The nanobody covered a largely helical surface of the divalent-cation tolerance protein CutA from Candidatus Gottesmanbacteria. One helix presented a strongly basic face, flanked by the end of a second helix and the loop that followed it. All structures here were predicted, and the effect of each substitution was judged from the computed interface, with nothing measured.

Target sequence: MNIIVVPCKDLKEAKKIARFLTSHKLAVCTNIIPSIISIYRWKGRVEEGREVLLLVKTVKSKLDAAITRIKELHSYGTPDLIHWETSKDVNWLSSWIKDELGK

Starting nanobody: QLQLVETGGGLVKPGGSLRLSCVVSGFDVEFHDLAWVRQAPGKELEWVSSIDGFDGETYYEDSVKGRFTISTDNAKNTLYLQMSSLKPEDTAVYYCARISHGTGEFDYWGQGTQVTVSS

This is the structural model for those sequences.
């Protein structure tokens, strides 16, 4: 399984991206954390803001397409899309992903 | 390939009505912000109306409020502009355009349809 972390400006953006990815079979599941505090360095300064965090659960074969479509829909010019592969999935999870995404 | 195609323009008398259509291919109107923009003879482009395709929120330029209605049909992947109580001042070429999520600028345009309001 591959997980993509998608910071969003608000809940509407997170829901729009989530709905697009699941309806186009680019993700099997998404989760939304409706309020986070982001503290980060930007152009030499420490900035702070409130965001919404979208977690995207997908597979390696869908990863590049999912990232491309997230960037297209995202309001940020260069969204921070950190992603990784999980080390091991439980058996039912692998079956569910295969059934829903064809992998 | 992204494409926006306007239809429904024509000649109409003052006080009349027209419905413009913009058929979209290459992206889903449901997930994008769309606008109508017009250009009257000898004038600059003027934003008329916009819609958020996801939540249906609509926005109008002051001179068209109450007379024009923007809408979408996701099943037909089409943007509409219902124009009523038309005035000679509404005479223009009407374009549909997509609003970029990142920049807020218009990134794709149709070819336009002529609306002429005349006696």
């Amino acid at each position: 399984m591959n997980i993509i972390v998608v910071p969003c400006k608000d809940l509407k953006e997170a829901k729009k991206i989530a709905r697009f990815l699941t309806s186009h079979k680019l993700a099997v599941c998404t989760n939304i954390i409706p309020s986070i505090i982001s503290i980060y360095r930007w152009k030499g300064r420490v900035e702070e803001g409130r965001e919404v965090l979208l977690l995207v659960k997908t597979v390696k074969s869908k990863l590049d397409a999912a990232i491309t479509r997230i960037k297209e829909l995202h309001s940020y010019g260069t969204p921070d899309l950190i992603h990784w592969e999980t080390s091991k999935d439980v058996n039912w999870l692998s079956s569910w992903i295969k059934d829903e995404l064809g992998k | 390939q992204l494409q926006l195609v306007e239809t429904g323009g024509g000649l109409v008398k003052p006080g009349g009505s027209l419905r413009l259509s913009c058929v979209v291919s290459g992206f889903d109107v449901e997930f994008h912000d769309l606008a109508w923009v017009r250009q009257a003879p000898g004038k600059e482009l003027e934003w008329v109306s916009s819609i958020d395709g996801f939540d249906g929120e609509t926005y109008y330029e002051d001179s068209v409020k109450g007379r024009f209605t923007i809408s979408t049909d996701n099943a037909k992947n089409t943007l509409y502009l219902q124009m009523s109580s038309l005035k000679p001042e509404d005479t223009a070429v009407y374009y549909c355009a997509r609003i970029s999520h990142g920049t807020g600028e218009f990134d794709y345009w149709g070819q336009g349809t002529q609306v002429t309001v005349s006696s």

Residues were numbered sequentially along each chain, not by an antibody scheme. In the binder's CDR1, Asp28 hydrogen-bonded to target His24, and Phe31 lay against target Lys16, Arg19 and Phe20. In CDR2, Asp52 and Asp55 formed salt bridges with target Lys12, while Phe54 rested on target Lys12, Lys15, Lys16 and Arg19. In CDR3, His101 leaned on target Leu73. Each trial was built on, and compared with, the best design so far, called the parent.

## Trial 1: F31L+F54Y+G102T

F31L+F54Y+G102T was predicted to be very harmful. The binder could no longer be placed reliably, so no new contacts could be read. The variant removed the aromatic ring beside target Phe20, added a hydroxyl to the ring lying among the target's lysines, and put a branched residue near target His74 and Ser75. Their separate effects were unresolved.

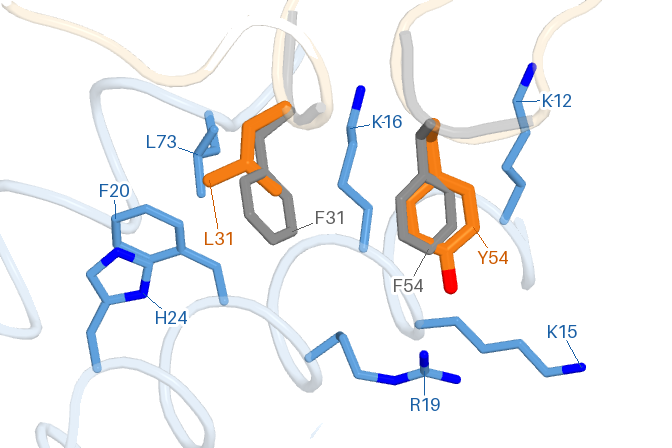
F31L and F54Y laid onto the parent's pose, with old side chains gray, new ones orange, and target residues, including Lys16, Arg19 and Phe20, blue. Here and below, any dashes link polar atoms that lie close in one sampled model; the description keeps to bonds found in a majority of the models.

## Trial 2: D55N

D55N, in CDR2, was expected to hurt badly. Binder Asp55 had both rested against target Lys12 and paired with its charge, and with asparagine no credible complex emerged. Asparagine has nearly the same shape but is neutral, which suggested that the negative charge was what mattered.

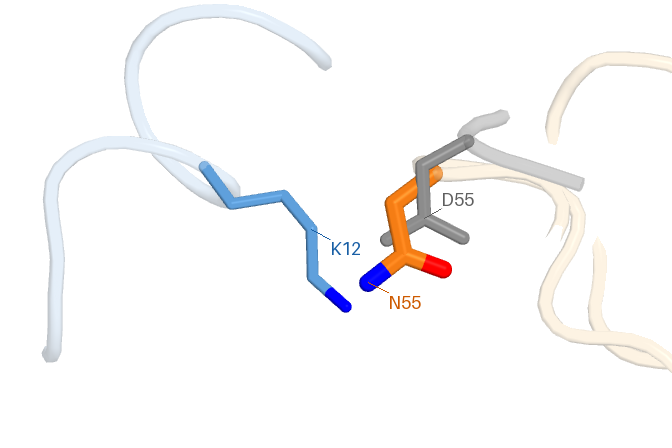
D55N superimposed on the parent's pose beside target Lys12.

## Trial 3: D52Y

The prediction for D52Y was one of severe harm. Binder Asp52 had also been salt-bridged to target Lys12, and the variant's position on the target became uncertain. Tyrosine removed the charge and added a bulky ring, either of which could have disrupted the acidic pair around the lysine.

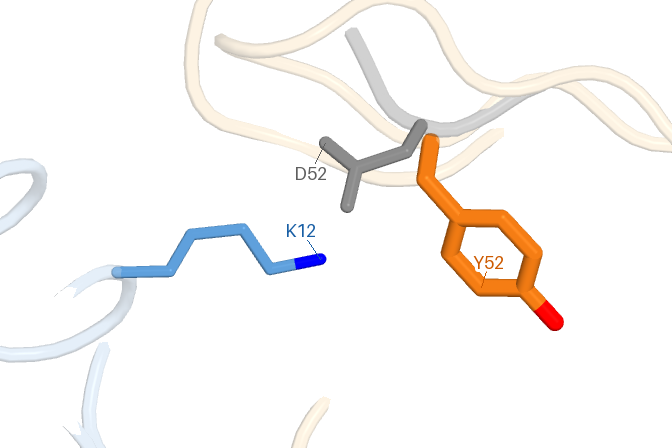
D52Y near target Lys12, drawn on the parent's pose.

## Trial 4: G102S

G102S, in CDR3, was predicted to be helpful and was carried forward. Binder Gly102 had only grazed target His74 and Ser75, and serine extended this light contact to target Tyr76 and Gly77. Such faint contacts explained little by themselves. Serine may also have made the binder's loop less flexible.

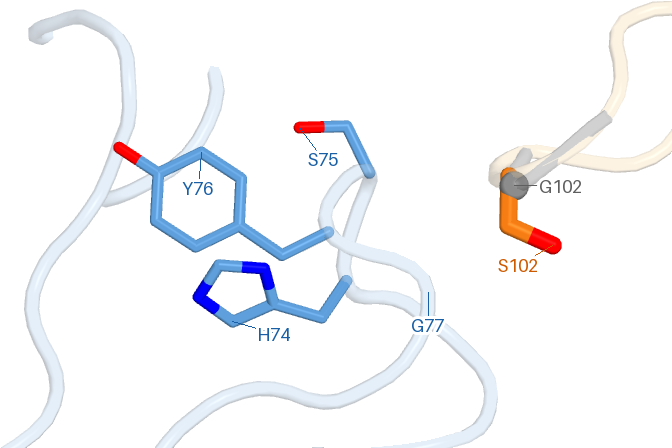
G102S beside the target loop from His74 to Gly77.

## Trial 5: H101P

H101P was expected to help, and it joined Ser102 in the parent. Binder His101 had been hydrogen-bonding to target Lys16 as well as touching target Leu73, and proline kept only the leucine contact. The gain therefore came despite a lost bond. Proline may have steadied CDR3, or a smaller side chain may simply have fitted better.

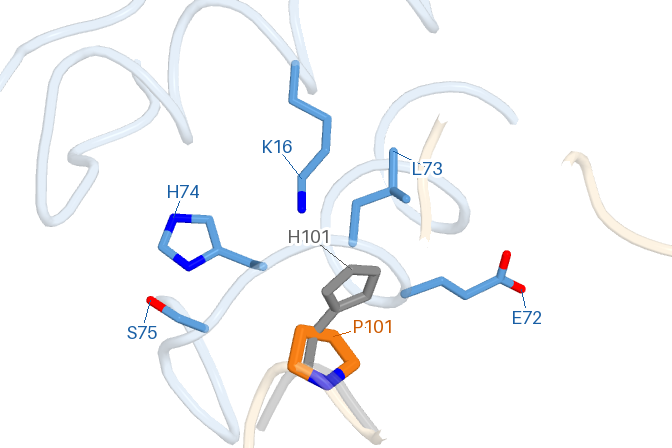
H101P with target Lys16 and Glu72 through Ser75.

## Trial 6: D28Y+F54E+S102R

Together, D28Y+F54E+S102R were predicted to do serious harm. No dependable binding mode remained. The substitutions replaced the carboxylate bonded to target His24, exchanged the ring on the basic helix for an acid, and placed a long cation by the target loop. Any of these could have been responsible.

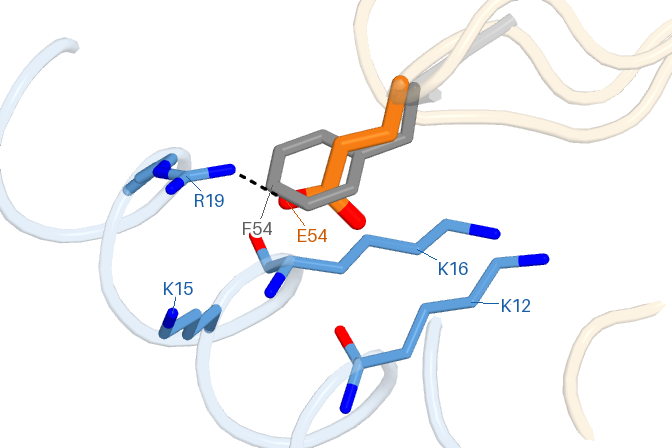
F54E among target Lys12, Lys15, Lys16 and Arg19.

## Trial 7: P101G+S102G+T103G

P101G+S102G+T103G was expected to hurt greatly. Binder Pro101 had sat against target Leu73 and binder Ser102 had brushed the adjoining loop, while binder Thr103 had no consistent partner. None of the glycines held a lasting contact, and binder Phe31 also lost touch with target Lys16. A run of glycines probably left CDR3 too mobile, with no side chains to offer.

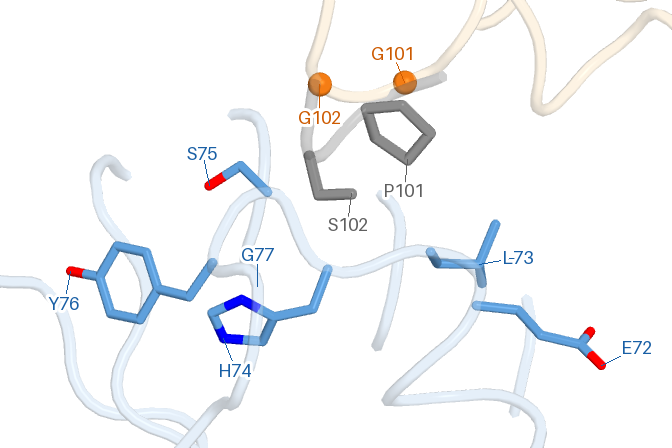
P101G and S102G facing target Glu72 through Gly77.

## Trial 8: D28G+H32D+F54I

The combination D28G+H32D+F54I was predicted to be highly harmful, and the model found no trustworthy placement for it. Glycine deleted the side chain that bonded to target His24. Aspartate put a charge where binder His32 had skimmed the hydrophobic target Leu73, and isoleucine replaced the flat ring on the basic helix. The loss could not be assigned to any one substitution.

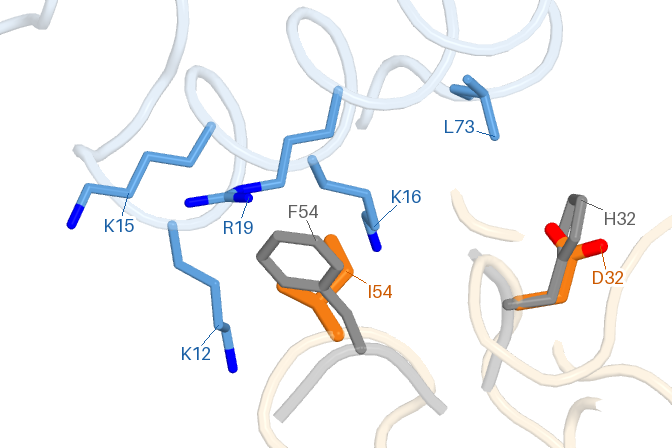
F54I and H32D overlaid on the parent's pose, with target Lys12, Lys15, Lys16, Arg19 and Leu73.

## Trial 9: D52Y

D52Y, now made in the parent carrying Pro101 and Ser102, was again expected to hurt severely. The parent's Asp52 still paired with target Lys12, and the tyrosine variant had no convincing fit. The improved CDR3 evidently could not compensate for this change in CDR2.

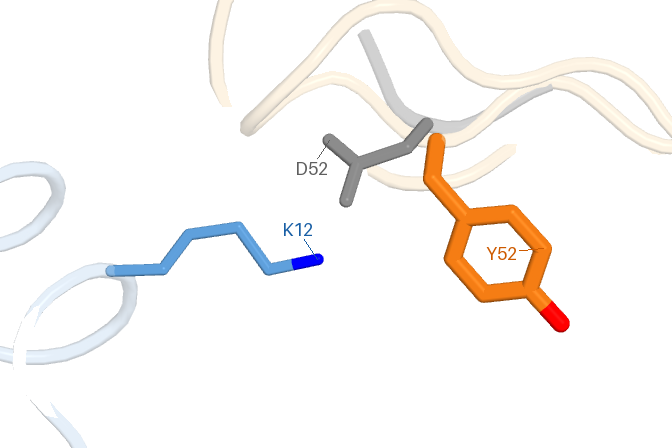
D52Y set onto the parent's pose next to target Lys12.

## Trial 10: D28F+P101N+S102Y

For D28F+P101N+S102Y, the predicted effect was very harmful. The complex was too uncertain to show new contacts. Phenylalanine's side chain could not hydrogen-bond to target His24, asparagine replaced the proline resting on target Leu73, and tyrosine added bulk by the target loop. The trial did not separate these possible costs.

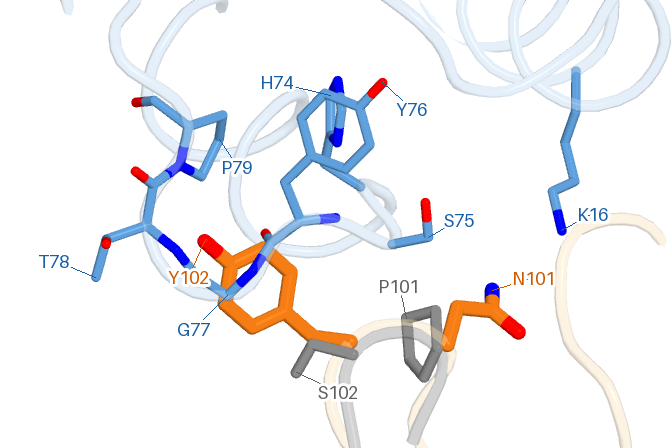
P101N and S102Y on the parent's pose, with target Lys16 and His74 through Pro79.

## Trial 11: D28L

D28L alone was predicted to be strongly harmful. The parent's Asp28 had hydrogen-bonded to target His24, and with leucine the binder had no settled position. Leucine branches much as aspartate does but is nonpolar, so the polar contact appeared important. Its loss could also have contributed in trials 6, 8 and 10.

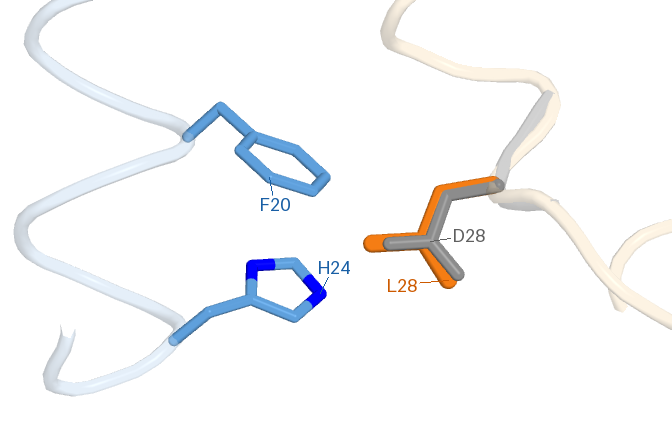
D28L placed on the parent's pose near target Phe20 and His24.

## Trial 12: F31V

F31V, in CDR1, was expected to hurt a great deal. Binder Phe31 had spanned target Lys16, Arg19 and Phe20, whereas the valine variant gave no reliable interface. Valine is hydrophobic but short, and it probably could not reach the target's aromatic ring or cover the long basic side chains nearby.

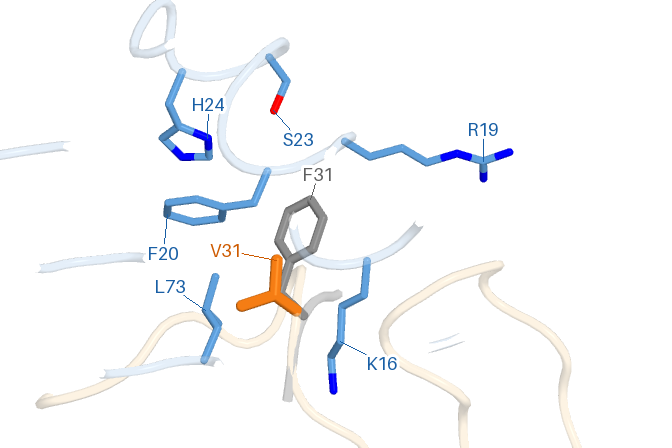
F31V with nearby target residues, including Lys16, Arg19 and Phe20.

## Trial 13: F54E

On its own, F54E was predicted to be very harmful. Binder Phe54 had lain across target Lys12, Lys15, Lys16 and Arg19, and glutamate left the docking in doubt despite complementing their charge. Lysine and arginine have long hydrocarbon stems, and this patch seemed to need a broad nonpolar face against them more than another acid.

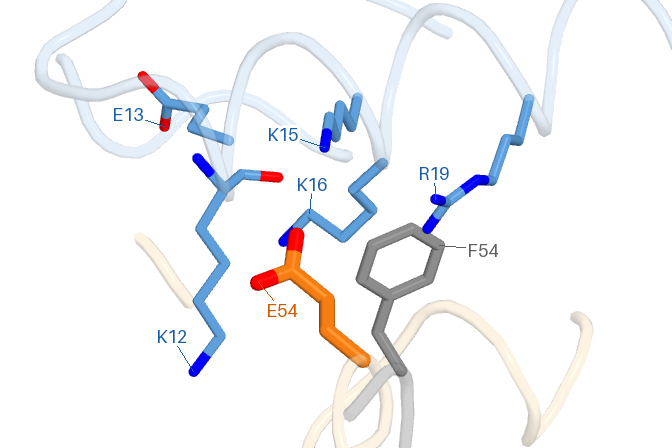
F54E against target Lys12, Glu13, Lys15, Lys16 and Arg19.

## Trial 14: F31V+P101L+S102T

F31V+P101L+S102T was expected to hurt heavily, and it yielded no well-defined complex. The ring on target Phe20 was gone, and the CDR3 side chains facing target Leu73 and the following loop were larger. Because F31V alone had caused a large loss, little could be learned about the CDR3 substitutions.

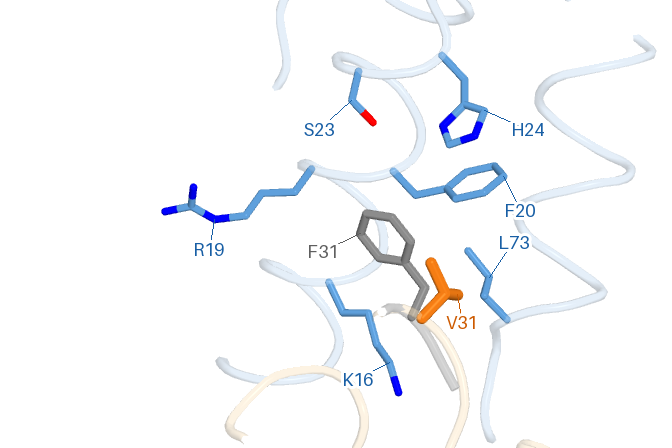
F31V mapped onto the parent's pose near target Lys16, Arg19 and Phe20.

## Trial 15: D28E+H32W+P101S

D28E+H32W+P101S was predicted to be helpful, and the variant became the parent. Binder Glu28 kept the hydrogen bond to target His24. Where binder His32 had hardly reached target Leu73, the larger tryptophan pressed against target Glu72 and Leu73. Binder Ser101 traded proline's nonpolar contact for a hydrogen bond to the backbone of target Leu73, and the unchanged binder Arg98 gained a salt bridge to target Glu72. Fuller engagement of this helix end plausibly explained the gain, although no substitution could be credited alone.

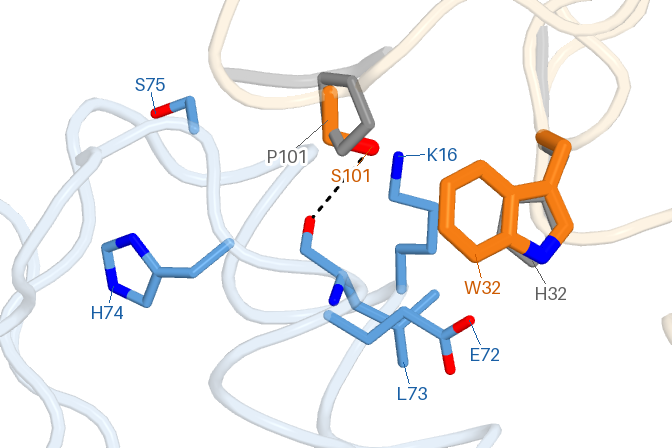
P101S and H32W beside target Lys16 and Glu72 through Ser75.

## Trial 16: S101R

S101R was expected to hurt. Binder Ser101 had bonded to the backbone of target Leu73. Arginine bonded to the backbones of target Glu72 and Leu73 and lay against target Leu73 and His74, but it brought a positive charge close to target Lys16. The salt bridge from binder Arg98 to target Glu72 disappeared, as did the packing of binder Trp32 against target Leu73 and of binder Asp55 against target Lys12. Repulsion and crowding probably outweighed the added contacts.

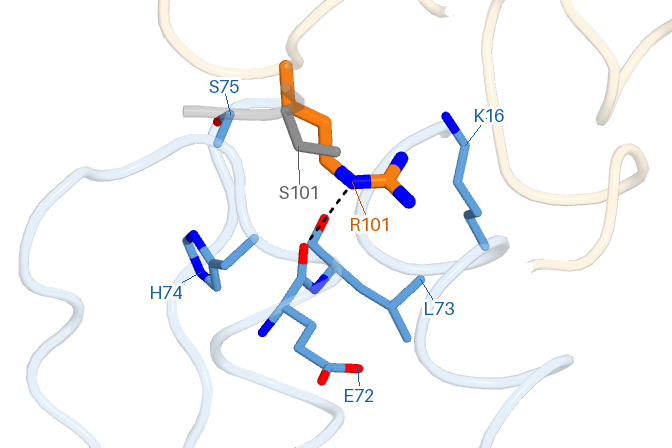
S101R amid target Lys16, Glu72, Leu73, His74 and Ser75.

## Trial 17: S102N

S102N was predicted to be harmless but no real improvement, so the parent kept Ser102. Serine had only skirted the target loop, whereas asparagine hydrogen-bonded to the backbone of target Lys71 and settled against target Ser75 and Gly77. The contacts did not explain why this closer fit brought no benefit.

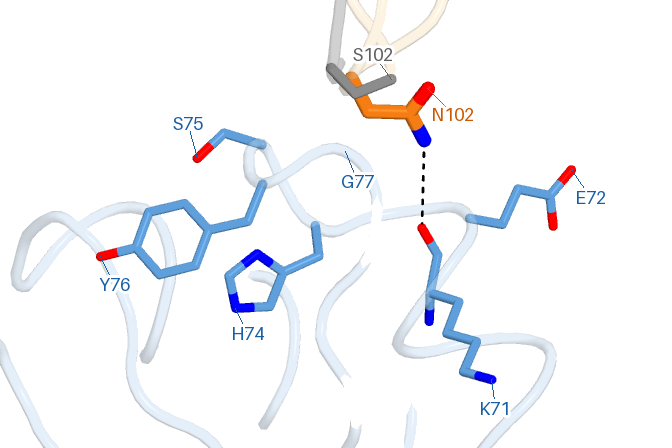
S102N with surrounding target residues, including Lys71, Ser75 and Gly77.

## Trial 18: F31Y+F54L+S102G

F31Y+F54L+S102G was expected to hurt sharply, and its arrangement on the target was unresolved. Tyrosine added a hydroxyl to the ring on target Arg19 and Phe20, leucine offered the basic helix a smaller, nonaromatic surface, and glycine reversed the helpful substitution of trial 4. Their individual shares remained unknown.

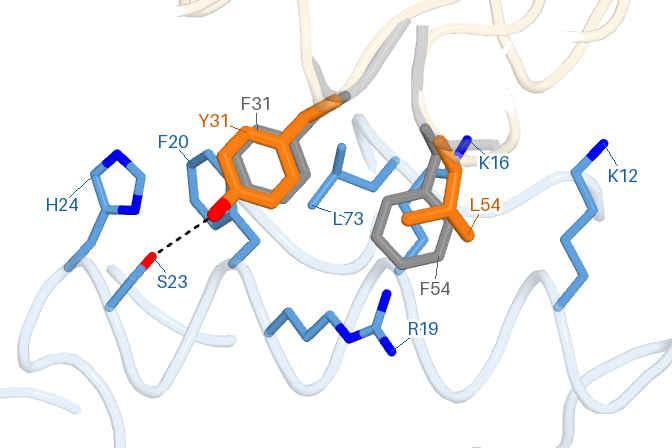
F31Y and F54L by target residues including Lys12, Lys16, Arg19 and Phe20.

## The best design

The variant from trial 15 was the best overall, carrying D28E+H32W+H101S+G102S relative to the start. It was predicted to be far better than the starting nanobody, although confidence in its modelled interface was only moderate.

Final sequence: QLQLVETGGGLVKPGGSLRLSCVVSGFEVEFWDLAWVRQAPGKELEWVSSIDGFDGETYYEDSVKGRFTISTDNAKNTLYLQMSSLKPEDTAVYYCARISSSTGEFDYWGQGTQVTVSS

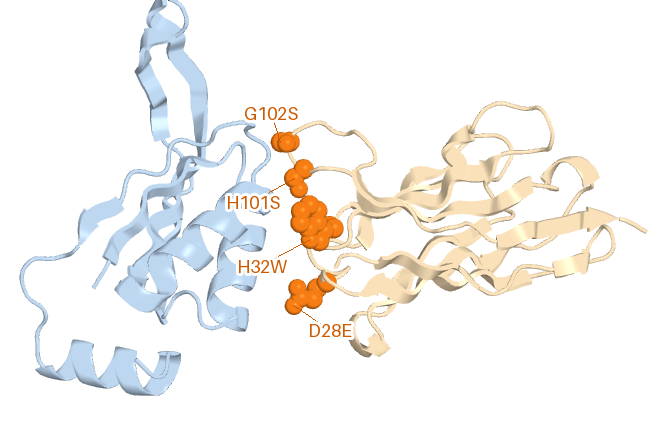
The whole final complex, with the target pale blue, the binder pale orange and side chains that differ from the start as orange spheres.

## What the predictions favored

On the target's basic helix, the predictions favored acids and aromatic rings in distinct places. Binder Asp52 and Asp55 paired with target Lys12, and even a neutral amide at 55 was very costly. Phenylalanine was preferred at binder positions 31 and 54, against target Phe20 and the lysine and arginine stems. Valine at 31 and glutamate at 54 each hurt alone, while other replacements there appeared only in harmful combinations. Binder position 28 favored an acid, aspartate or glutamate, able to hydrogen-bond to target His24.

Around target Glu72 and Leu73, the best model combined a large ring at binder position 32, a salt bridge from binder Arg98, and a compact residue at 101, where proline and serine both featured in improved designs. Binder position 102 did better with serine than glycine and accepted asparagine. The predictions argued against stripping the binder's interface acids, giving up either phenylalanine, filling the CDR3 tip with glycine, or placing a long positive side chain next to target Lys16.